# Nanobody mutations at an acidic, aromatic site on a HicB antitoxin

A surface that mixes carboxylates with aromatic rings poses a chemical problem: a binder must cover the rings without stranding charged groups away from water. Here a nanobody (VHH) faces such a site on a type II toxin-antitoxin system HicB family antitoxin from Micrococcales. All structures and binding effects are computed, and none is measured.

Target sequence: MSTWHYLPVFVEDEAKVEYSICEVFLDDDGLLEAWTEICSIAASGESADELRSDLEYMLNDVACWAPVRFSDLTVGMRLHPTQSHSA

Starting nanobody: QVQLQESGGGLVQPGGSLRLSCAASGSTSGIKFMGWYRQVPGKERELVATINNGGNTMFADSARGRFTISRGNAKNTVYLQMNNLKPEDTAVYYCWSGFLSDRVNGTWGQGTQVTVSS

Structure prediction before any mutation:
Amino acid sequence: MSTWHYLPVFVEDEAKVEYSICEVFLDDDGLLEAWTEICSIAASGESADELRSDLEYMLNDVACWAPVRFSDLTVGMRLHPTQSHSA
Amino acid sequence: QVQLQESGGGLVQPGGSLRLSCAASGSTSGIKFMGWYRQVPGKERELVATINNGGNTMFADSARGRFTISRGNAKNTVYLQMNNLKPEDTAVYYCWSGFLSDRVNGTWGQGTQVTVSS
Repeated sequence: MSTWHYLPVFVEDEAKVEYSICEVFLDDDGLLEAWTEICSIAASGESADELRSDLEYMLNDVACWAPVRFSDLTVGMRLHPTQSHSA
Repeated sequence: QVQLQESGGGLVQPGGSLRLSCAASGSTSGIKFMGWYRQVPGKERELVATINNGGNTMFADSARGRFTISRGNAKNTVYLQMNNLKPEDTAVYYCWSGFLSDRVNGTWGQGTQVTVSS
């Protein structure tokens, strides 16, 4: 494994869409290797400052990565930055 | 300033089980993940399983369904239960800890050999 980051994901149920966050691990080629086995995690820390730092990482990653349907996550897929999508 | 100590490796026959343990010591504040990677000679280290500080887990495809990962009561110990072991699981298994502040690097243990052979 070479890196990890947060990833915005969504789940659809008929007329309802819910966005949340998971953790993803990427291999040395930048391809998806693993992700959190549930589609929603909470920020945490051993102090208020650590909690704030975790929230800031989450906010930054949500801004940088295009959301993926949670059920579409599969080993070997490539995740896409949102900035490459705006071009 | 975090040190990781693995134990529990060894020789086992196909279909057998092993439980690996890893204890973290030193400056353990800020650990986001604890988990396991493995390395076969001539190949890069590959993820096996991790558990985050909230108890959420993730597994590589090769481990899913056969391995489980858990934390001890004190949160500084992680266990990898490996069941239905196959010869292709033979590798050096490394404990790894990941930090929120450094998404690329982490701390590695010394490794423990797991050999699955008849």

Residues are numbered sequentially along each chain, without an antibody numbering scheme. In the starting model, CDR2 lies over target E23, F25 and the stretch around E37, while CDR3 meets target W4 and the helix bearing Y57 and D61.

## 1. T50R and F99P

Carrying T50R and F99P, the binder is predicted to interact far more weakly than the starting design. In CDR2, R50 retains threonine's contact with target F25 and adds a salt bridge to E23, but binder T57 loses its backbone hydrogen bond to target E37. CDR3 position 99 only grazes target W4 with either residue. Neither mutation can be blamed individually, and both are dropped.

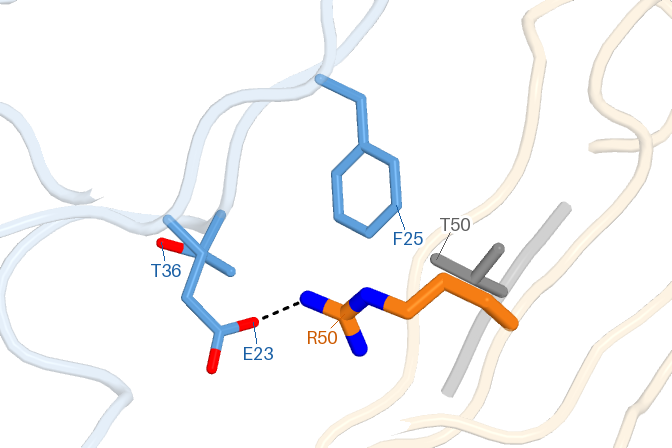
T50R is shown near target E23, F25 and T36, with the old side chain gray, the new one orange and target residues blue. Throughout, dashed lines are the polar contacts of just the one model drawn; the text counts only contacts that most of the models share.

## 2. S29Y

S29Y in CDR1 is expected to leave affinity about the same. Serine hydrogen-bonds to target E46 and E50, whereas tyrosine rests against both and hydrogen-bonds to S47. The exchange appears roughly even, and the starting design stays.

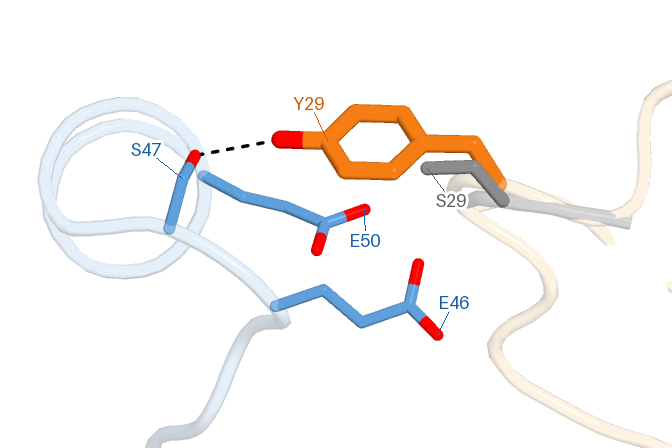
S29Y is shown with target E46, S47 and E50.

## 3. S101D

Modelling suggests that S101D in CDR3 is unfavorable to binding. Both residues only brush target Y57, so the contacts offer no explanation, although a carboxylate may be unwelcome near this acidic helix. The mutation is discarded.

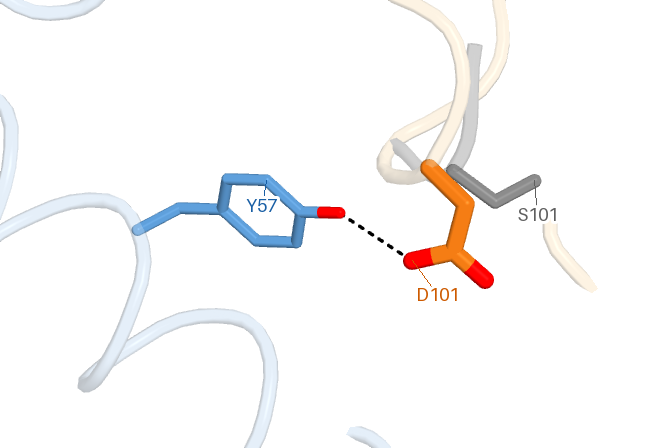
S101D is shown beside target Y57.

## 4. N52D

When N52D is introduced in CDR2, the predicted complex is tighter. Aspartate still lies against target E23, but replaces asparagine's hydrogen bond to it with a close approach of like charges. That would ordinarily be a penalty, and the contacts do not account for the gain. This becomes the best design so far.

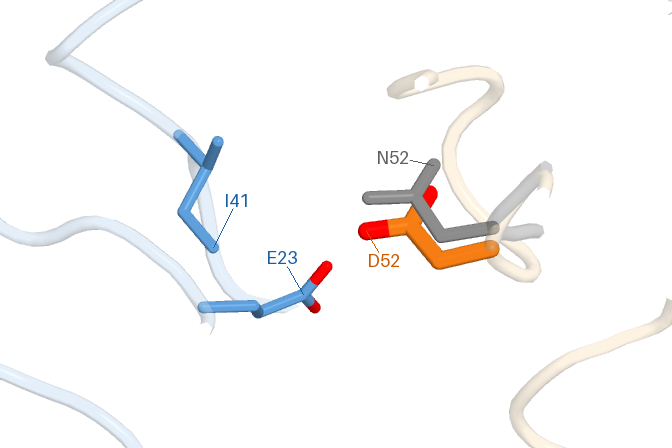
N52D is shown with target E23 and I41.

## 5. R103D

With R103D in CDR3, the computed interaction is far weaker than that of the best design so far. Arginine pairs its backbone with that of target W4, lies against W4 and Y57, and forms a salt bridge with D61. The variant cannot be placed reliably, plausibly because a short, acidic residue can neither cover the rings nor complement target D61. R103 stays.

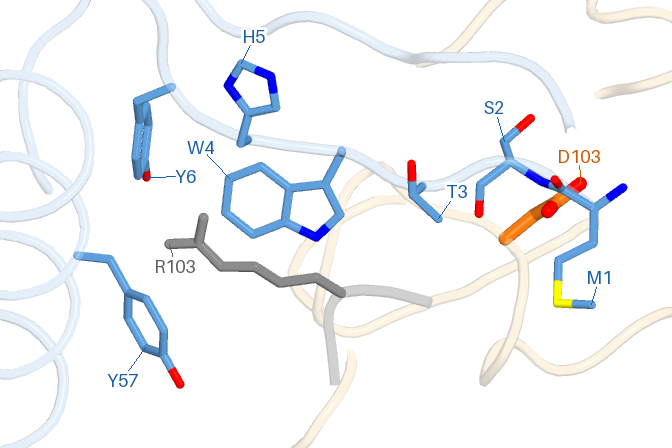
R103D, laid onto the earlier design's pose, is shown with target residues including W4, H5 and Y57.

## 6. S101Y

S101Y is expected to raise affinity. Where serine merely skims target Y57, tyrosine settles against S53 on the same helix. Backbone hydrogen bonds also appear from binder F59 to target E37 and from binder F99 to target W4, suggesting that the ring helps seat the whole interface. S101Y is carried forward with N52D.

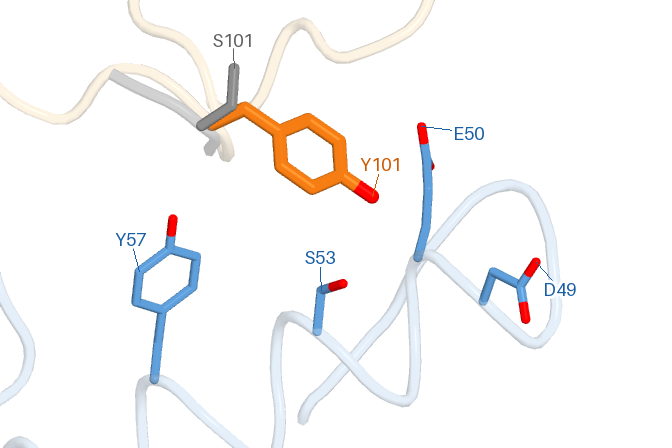
S101Y is shown with target D49, E50, S53 and Y57.

## 7. D52Y

In the model, D52Y seems strongly unfavorable to binding. Tyrosine removes the like-charge pairing and hydrogen-bonds to target E23. However, binder T50, N56 and T57 lose their respective contacts with target F25, I41 and E37, despite some gains elsewhere. The ring may displace CDR2, and D52 is retained.

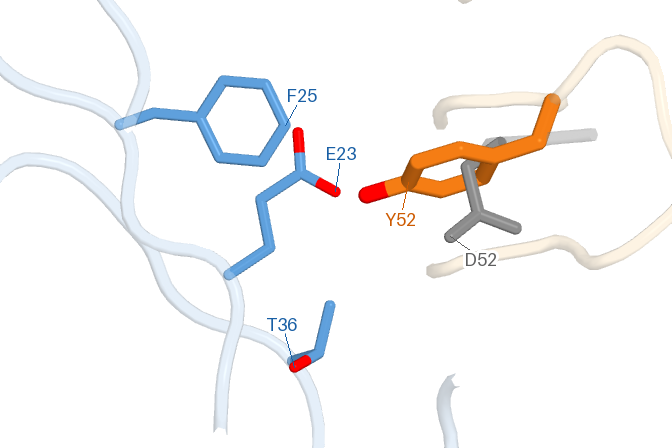
D52Y is shown with target E23, F25 and T36.

## 8. F99Y

When F99Y is introduced, the predicted complex is essentially no different. Both residues hydrogen-bond to target W4 through the backbone, and the added hydroxyl finds no target partner. F99 remains.

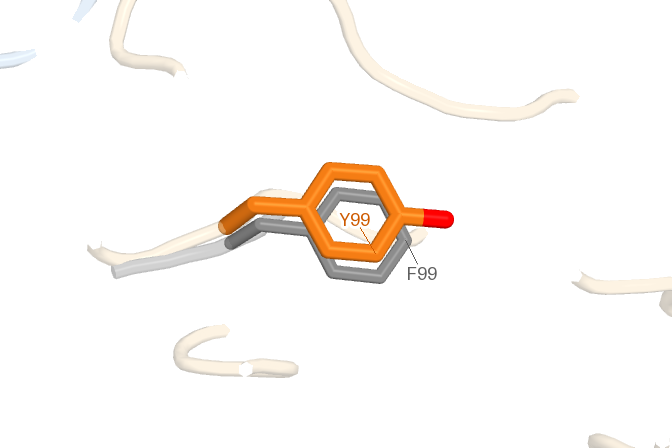
F99Y is shown with no target residue close enough to be drawn.

## 9. D52P

Carrying D52P, the binder is predicted to interact far more weakly. Proline makes only glancing contact with target E23, binder M58 loses contact with that glutamate, and binder T57 again loses its backbone bond to target E37. Proline's constrained backbone may distort CDR2, and it is not kept.

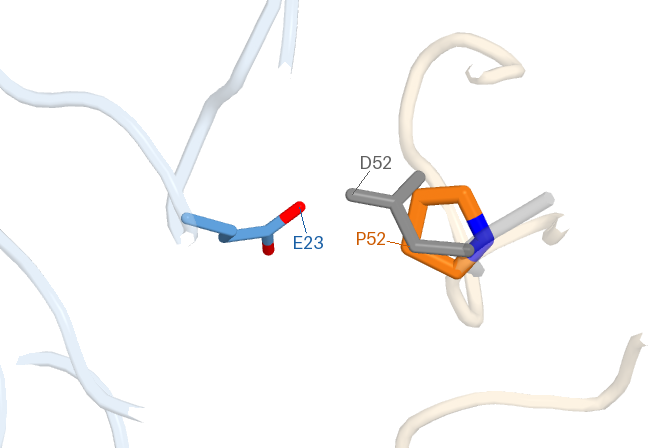
D52P is shown beside target E23.

## 10. K32M and T57Y

Together, K32M in CDR1 and T57Y in CDR2 are expected to lower affinity. Methionine preserves lysine's contact with target W4 but forfeits its hydrogen bond to Y6 and salt bridges to E23 and D54. The new binder tyrosine keeps the backbone bond to target E37 and adds packing there. Lost charge pairing is a plausible cause, though it is not isolated. Neither mutation is kept.

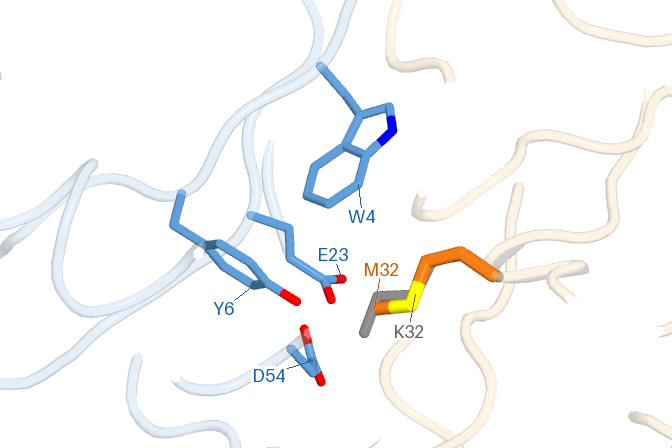
K32M is shown with target W4, Y6, E23 and D54.

## 11. R103P

R103P appears highly unfavorable to predicted binding. No dependable pose emerges. Proline has no backbone NH to offer target W4, and like aspartate it lacks the reach and positive charge with which arginine engages target Y57 and D61. Arginine is retained.

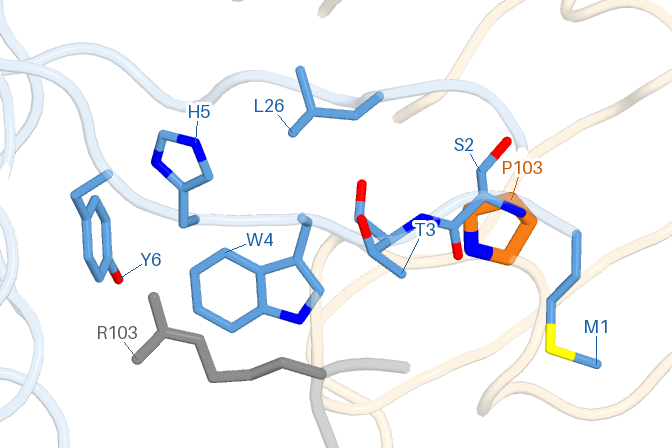
R103P, laid onto the earlier design's pose, is shown with target residues including T3, W4 and H5.

## 12. K32L and L100I

When K32L and L100I are introduced, the modelled complex is far weaker. L32 touches target W4 but has none of lysine's polar contacts. In CDR3, I100 still meets target D54 and Y57 but loses W4, perhaps because isoleucine branches closer to the backbone. The backbone bonds of binder F59 and F99 also disappear. Either mutation could contribute, and both are discarded.

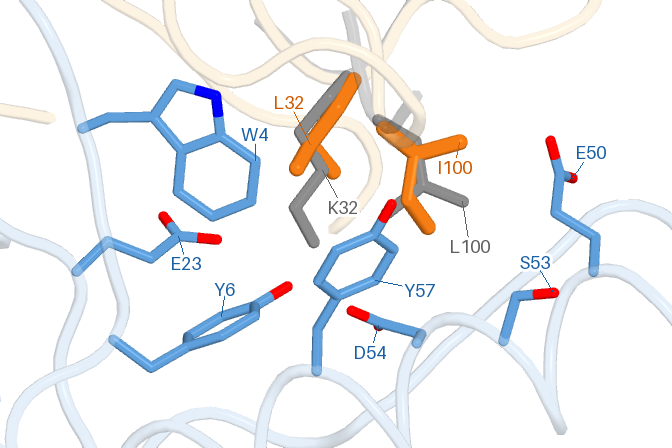
L100I and K32L are shown with target residues including W4, Y6, E23, D54 and Y57.

## 13. D52N

With D52N, the predicted interaction is far weaker than that of the best design so far. The reversion restores the hydrogen bond to target E23, while binder F59 loses its backbone bond to target E37. Aspartate is thus preferred with or without Y101, for reasons its direct contacts do not reveal, and it stays.

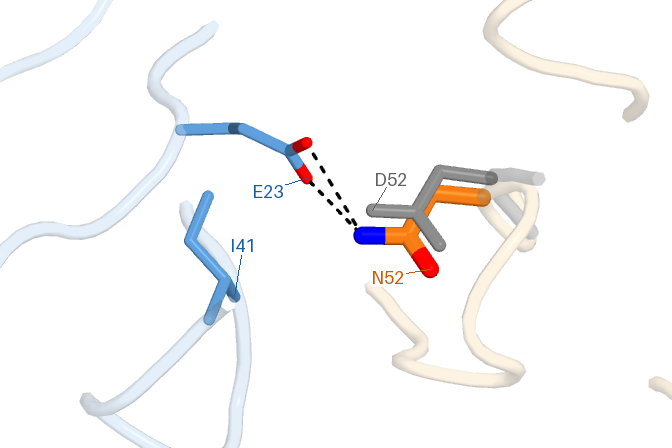
D52N is shown with target E23 and I41.

## 14. Y101P

Y101P is expected to lower affinity. Proline gives up the contact with target S53 and scarcely reaches Y57. The backbone bonds that arrived with tyrosine vanish, as does the salt bridge from binder R64 to target E37. This fits a seating role for Y101, which is kept.

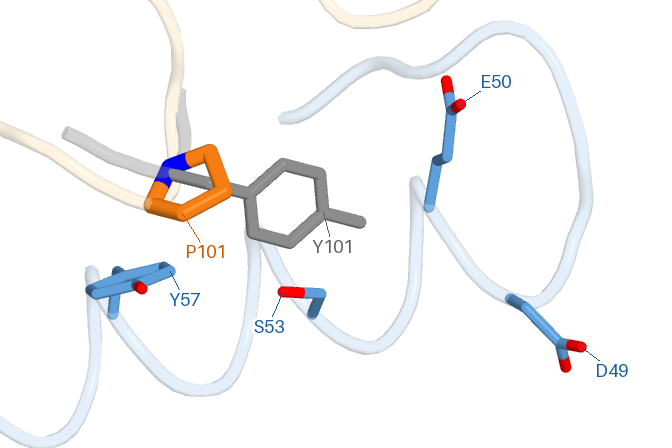
Y101P is shown with target D49, E50, S53 and Y57.

## 15. F99N

The computed effect of F99N is unfavorable to binding. The backbone bond to target W4 survives, so direct contacts do not explain the decline. Since tyrosine is tolerated here, an aromatic ring may support the shape of CDR3. F99 stays.

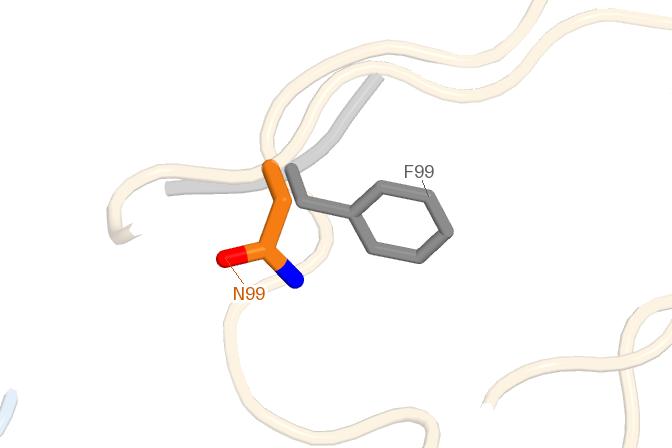
F99N is shown with no target residue near enough to be drawn.

## 16. S29Y and T50S

When S29Y and T50S are introduced, the predicted complex is tighter. Position 29 remains peripheral, with tyrosine just grazing target E50, and S50 preserves threonine's contact with target F25. Binder framework residue Y37 trades a hydrogen bond to target S2 for bonds to E33 and the M1 backbone, while binder V104 leaves target T3. S29Y alone is neutral in the starting design, but T50S is never tested alone, so the gain belongs to the pair. Both are kept.

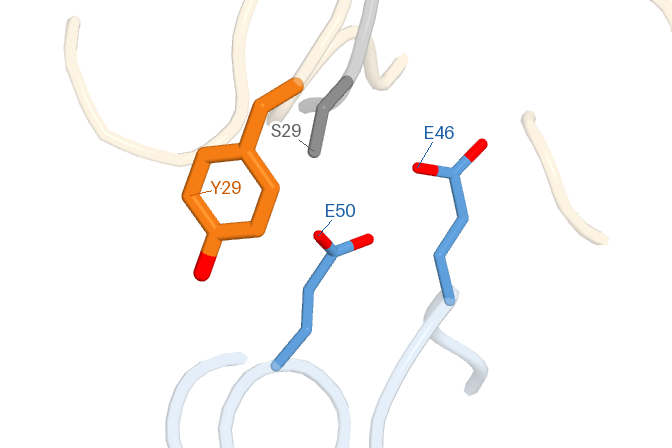
S29Y is shown with target E46 and E50.

## What the target wants from a binder

The best design overall carries S29Y, T50S, N52D and S101Y. It has a confidently modelled interface and is predicted to bind far better than the starting nanobody.

Final nanobody: QVQLQESGGGLVQPGGSLRLSCAASGSTYGIKFMGWYRQVPGKERELVASIDNGGNTMFADSARGRFTISRGNAKNTVYLQMNNLKPEDTAVYYCWSGFLYDRVNGTWGQGTQVTVSS

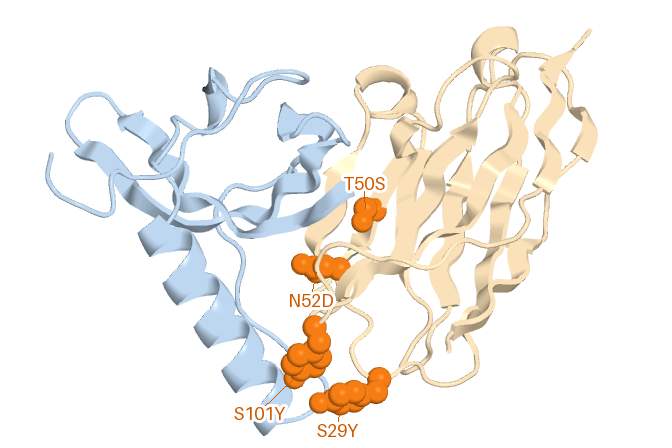
The final complex is shown with the target pale blue, the binder pale orange and side chains that differ from the start as orange spheres.

The predictions favor long, positive side chains where the target's rings adjoin its carboxylates. Binder R103 spans target W4, Y57 and D61, and binder K32 links target W4 and Y6 with E23 and D54, although the evidence for K32 comes only from paired mutations. In CDR3 they also favor tyrosine at 101, an aromatic at 99 and, less certainly, leucine at 100.

Around target F25, the models retain binder F33, L47, M58 and W96 as untested hydrophobic cover, with a small residue at 50. They prefer aspartate at binder position 52 despite the nearby target E23, and the best model keeps backbone bonds from binder T57 and F59 to target E37.

The predictions disfavor proline at binder positions 52, 101 and 103, aspartate at 101 and 103, tyrosine or asparagine at 52, and asparagine at 99. They also caution against valuing a new bond to target E23 in isolation, since each design that gains one also loses a backbone bond to target E37 and is predicted to bind far more weakly.